# Side-chain replacements in a minibinder against chorismate mutase

The target was the chorismate mutase domain of the monofunctional chorismate mutase from *Salmonella typhimurium*.

Target sequence: DSVTSVSLGALLTALNERMLLMKDVAAYKMKHHLPIEDFTREQNVFAEAEEEAKNNGLDPHSITPFIRSLMDASKAIQYRYL

Starting binder: MSALEKLSEAFRAQLREAREAGIDLSEEEYFEPLVDPAEEFVGFLLDKGMSPEAAEKLVRKQLDFLAREDAKKTSPENLNSGKSFD

None of these binders was made or assayed; all structures and outcomes are predictions.

## 1. E28D/R60K

Binder loop residue E28 had no stable partner, and R60 in helix 3 grazed target A10 and A14. The mutant was predicted to perform on par with the starting design, which remained the reference, meaning the best design so far. K60 rested on target A10 and D28 stayed free. Both replacements conserved charge, perhaps explaining the similar result.

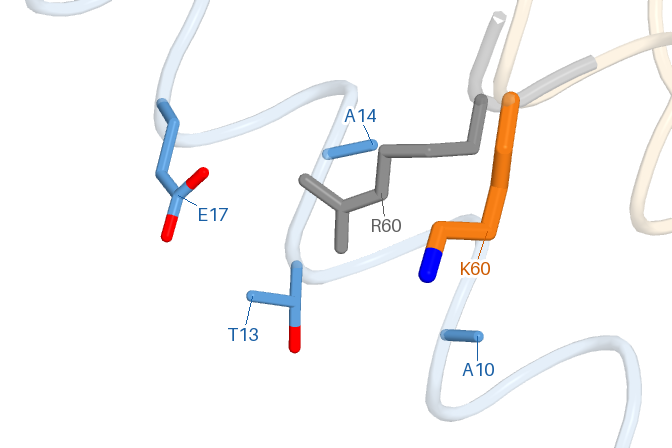
R60K beside target A10, T13, A14 and E17, with the old side chain gray, the new one orange and target residues blue. These views use one predicted model apiece and draw its polar contacts as dashes; some don't hold up in repeat predictions, and the text doesn't count them.

## 2. E53S/E56K/T74V

In helix 3, E53 brushed target S7, E56 lay against it, and T74 contacted target V25 and Y28, with a backbone hydrogen bond to the latter. With these replacements, binding was expected to weaken greatly. The mutant could not be placed reliably, so its contacts offered no explanation.

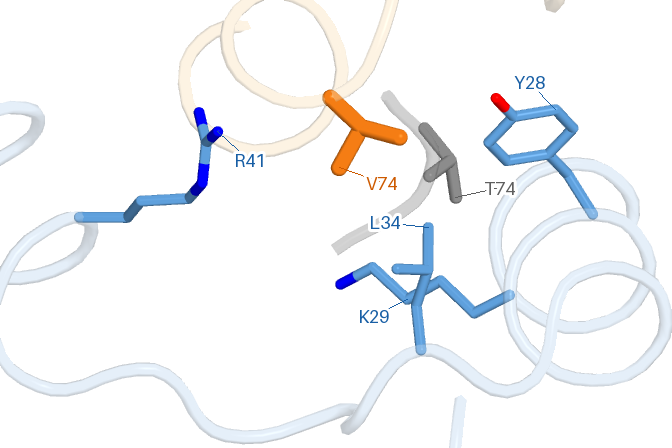
T74V near target Y28, K29, L34 and R41, with the old binder superimposed on the new pose.

## 3. E56I/L58F/K73Q/D86N

Binder E56 and L58 touched target S7 and E52, respectively. K73 paired with target D38 beside R41, and the binder's terminal D86 was free. The predicted binding outlook was positive, and this mutant became the reference.

I56 reached target S7, L8 and L11, while F58 spanned target E52, N56, L58 and I63. Q73 traded the salt bridge for a hydrogen bond to target K29 and contact with V25; N86 remained free. Wider hydrophobic coverage plausibly helped, although no replacement was isolated.

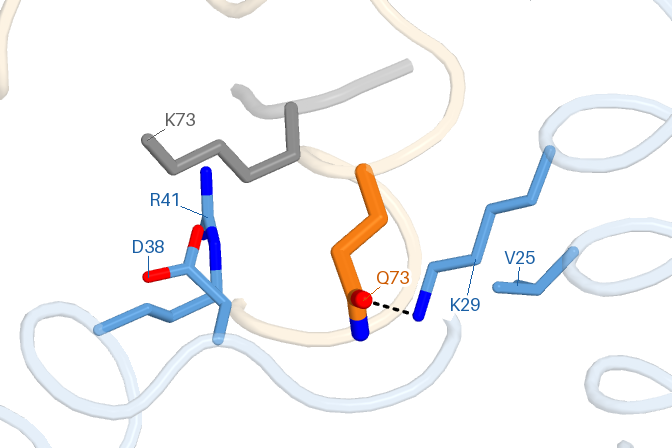
K73Q among target V25, K29, D38 and R41.

## 4. I56V/Q62T

I56 covered target S7, L8 and L11, and Q62, midway along helix 3, met target I63 and F66. Against the target, this mutant was predicted to perform worse than the reference. V56 lost target L8, and T62 only skimmed its neighbours, suggesting that the shorter side chains together loosened the packing.

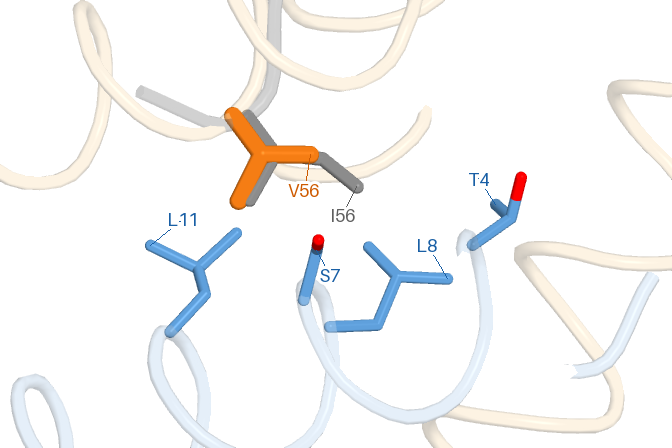
I56V beside target T4, S7, L8 and L11.

## 5. P37A/I56E/F58L/Q73K

P37 in helix 2 touched target S69, I56 and F58 covered target leucines, and Q73 bonded to target K29. With these replacements, binding was expected to stay about the same, and the reference was kept.

The pose shifted: A37 met target F66, binder E56 and L58 kept only target S7 and E52, respectively, and K73 approached the like-charged target K29. New contacts elsewhere, including a backbone hydrogen bond between D24 and target N16, may have offset the losses.

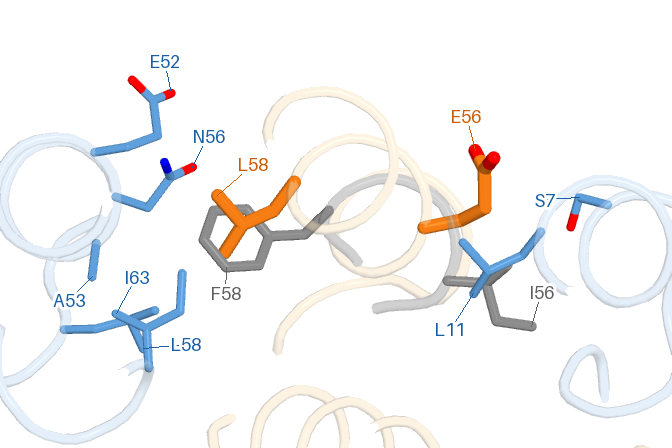
F58L and I56E with target S7, L11, E52, A53, N56, L58 and I63.

## 6. E28D/P37K/R60K

E28 lacked a steady partner, P37 touched target S69, and R60 lay across target A10, L11 and A14. The computed binding outlook was strongly positive, making this mutant the reference.

D28 formed a salt bridge with target R80 and nestled against M19 and I77. K37 made only glancing contact, and K60 retained target A10 and L11. Anchoring the loop probably helped. However, E28D/R60K had been neutral in mutant 1, so any benefit apparently depended on P37K or the replacements inherited from mutant 3.

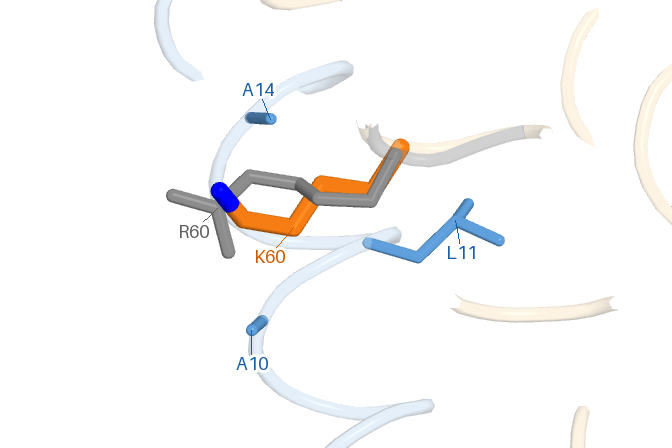
R60K beside target A10, L11 and A14.

## 7. K37F/F58L/D70I/L79I

K37 grazed target F66 and S69, and F58 covered the patch around target L58. D70 in helix 3 paired with target R18, while loop residue L79 touched target Y28, H32 and L34. The mutant was predicted to perform far worse than the reference.

F37 settled against target P65, F66 and S69, but binder L58 kept only target E52, and I79 nearly disengaged. I70 lay against target R18 without balancing its charge. The lost salt bridge and packing could each have contributed.

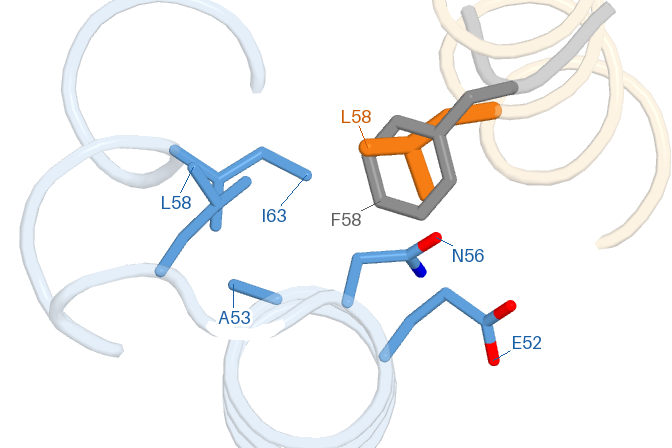
F58L among target E52, A53, N56, L58 and I63.

## 8. D24N/Q62T

Loop residue D24 shared a backbone hydrogen bond with target N16, and Q62 touched target I63. With both replaced, binding was expected to strengthen slightly, and the mutant became the reference.

N24 kept the bond, T62 met target F66, and F58 additionally reached target A53. Small packing adjustments may explain the gain. Threonine was thus tolerated here, hinting that the loss in mutant 4 arose from I56V or the different background.

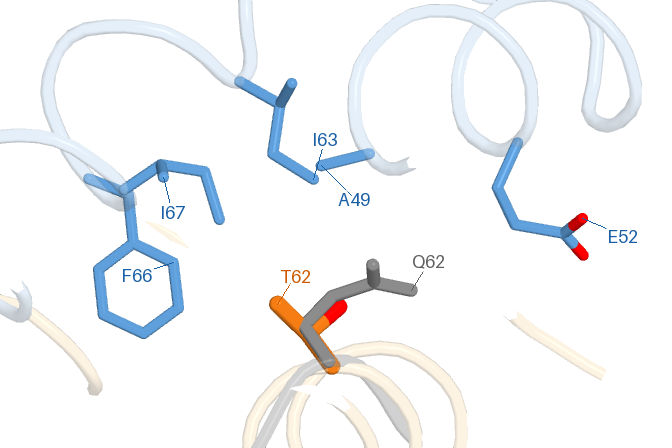
Q62T among target A49, E52, I63, F66 and I67.

## 9. Y30I/L34W/F58W

In helix 2, Y30 covered target A73 and A76, and L34 sat among target L15, M19, S69, L70 and A73. F58 occupied its patch around target L58. The predicted binding outlook was strongly negative.

I30 and W34 both contacted target M19 and I77, which binder D28 lost, while W58 retained only target A53 and L58. Although W34 touched a broad surface, the bulky tryptophans may have disturbed a close fit.

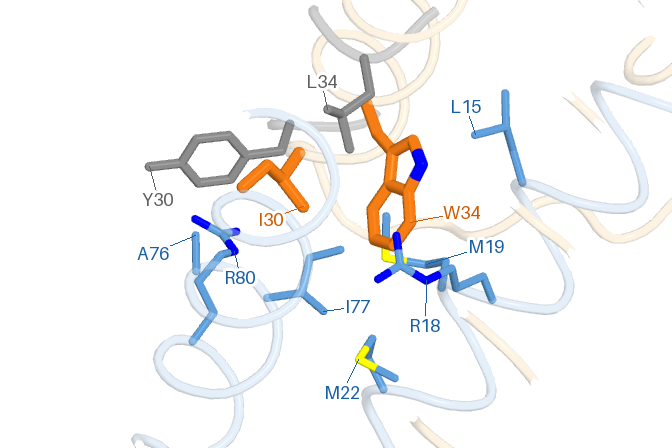
L34W and Y30I with target L15, R18, M19, M22, A76, I77 and R80.

## 10. Y30W/T62F/D70I/F85L

Y30 touched target A73 and A76, T62 met target F66, and D70 paired with target R18. In the binder's tail, F85 lay on target A49 and E52, with a backbone hydrogen bond to E48. The mutant's modelled performance fell far below that of the reference.

W30 kept the same partners, but F62 took over target A49 and E52, and L85 moved to target Y28. I70 shifted to target V45 and L70. Displacement of the tail and loss of the salt bridge were both plausible causes.

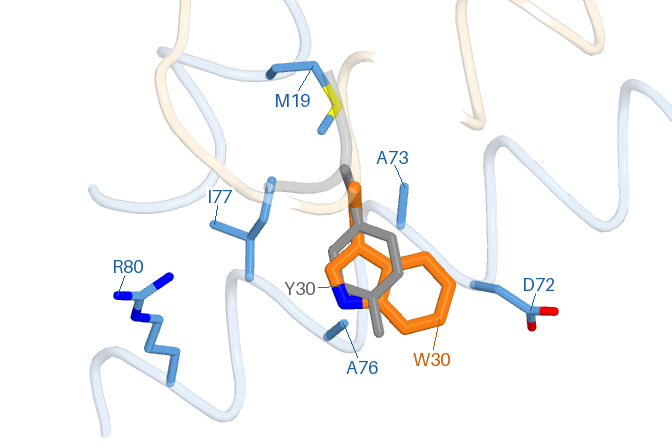
Y30W near target M19, D72, A73, A76, I77 and R80.

## 11. D28R/K60V/F85K

D28 paired with target R80, K60 touched target A10 and L11, and F85 covered target A49 and E52. With these replacements, binding was expected to weaken. V60 preserved its contacts, whereas R28 and K85 disengaged. Repulsion from target R80 and removal of the aromatic ring may have contributed, even though binder E27 took over the salt bridge.

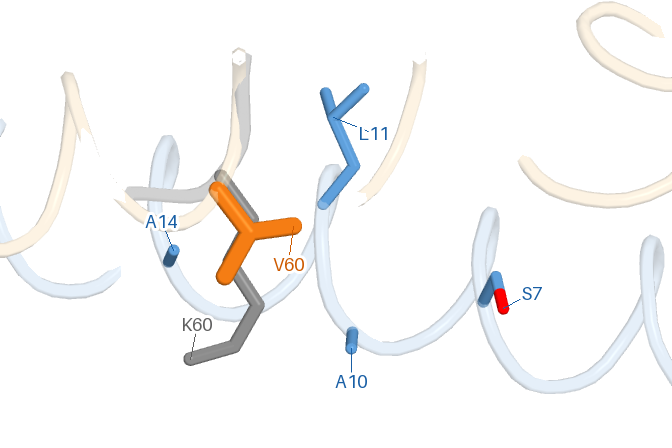
K60V beside target S7, A10, L11 and A14.

## 12. D70F/T74R

D70 engaged target R18 and M22, and T74 rested on target V25 and Y28. The computed binding outlook was strongly negative. F70 moved to target R41, E42 and M71, and R74 to target P35. The larger side chains apparently dislodged the end of helix 3, which also lost its charge pairing with target R18.

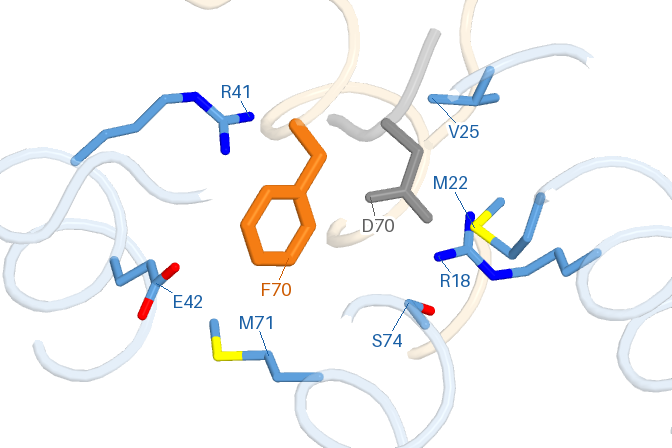
D70F among target R18, M22, V25, R41, E42, M71 and S74.

## 13. L34I/F58S/K60Y

L34 sat between target L15, M19, S69, L70 and A73, F58 covered the target L58 patch, and K60 touched target A10 and L11. Against the target, the mutant was predicted to perform far worse than the reference.

I34 kept only target L70 and A73, and S58 scarcely reached the surface. Reduced hydrophobic burial probably outweighed the contact that Y60 added with target A14.

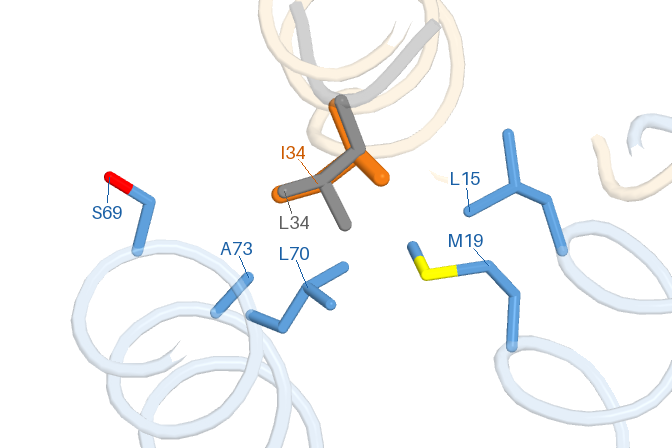
L34I among target L15, M19, S69, L70 and A73.

## 14. I56E/N86D

I56 covered target S7, L8 and L11, while N86 brushed target E52. With both replaced, binding was expected to weaken greatly.

E56 exchanged target L8 for V6, D86 came free, and binder F11 and Q14 lost target L12. A carboxylate may suit these leucines poorly, and target E52 may have repelled D86. Because I56E also appeared in the neutral mutant 5, any penalty from it seemed to depend on context.

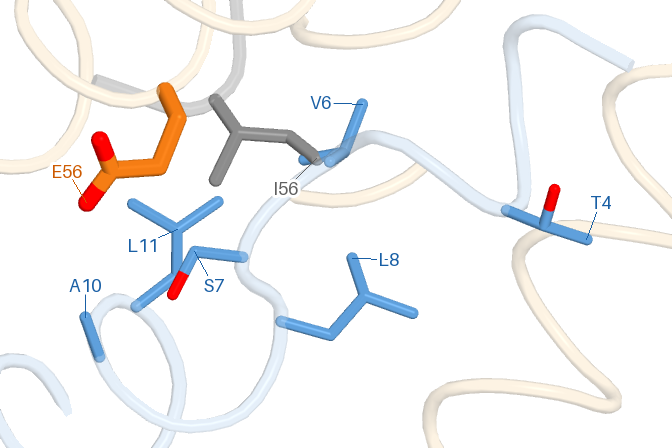
I56E beside target T4, V6, S7, L8, A10 and L11.

## What the predictions favored

Mutant 8 was best overall, carrying D24N/E28D/P37K/E56I/L58F/R60K/Q62T/K73Q/D86N. Its interface was confidently modelled, and it was predicted to bind far better than the starting design.

Final binder: MSALEKLSEAFRAQLREAREAGINLSEDEYFEPLVDKAEEFVGFLLDKGMSPEAAIKFVKKTLDFLAREDAKQTSPENLNSGKSFN

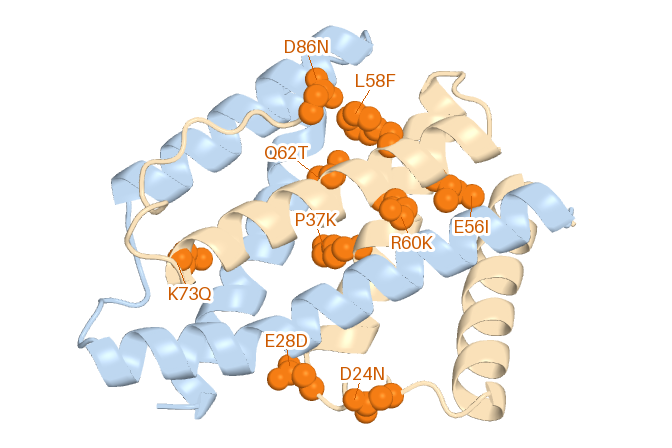
The final complex, with the target pale blue, the binder pale orange and side chains differing from the start as orange spheres.

The predictions favored closely fitted hydrophobic side chains: leucine at binder position 34 against target L15, M19 and L70, isoleucine at 56 against target L8 and L11, and phenylalanine at 58 against target L58 and I63. Binder F11, F31, F41, V59, L63 and L66 extended this surface but were never varied.

Around that core, they favored aspartates at binder positions 28 and 70, facing target R80 and R18. The best design also used compact threonines at 62 and 74, glutamine at 73 bonding to target K29, and phenylalanine at 85 on target A49 and E52.

Changes to avoid, on these predictions, included tryptophan at 34 or 58, isoleucine at 34, serine at 58, hydrophobic residues at 70, and positive charges at 28 or 85. Since every mutant combined replacements, each positional preference remained an inference.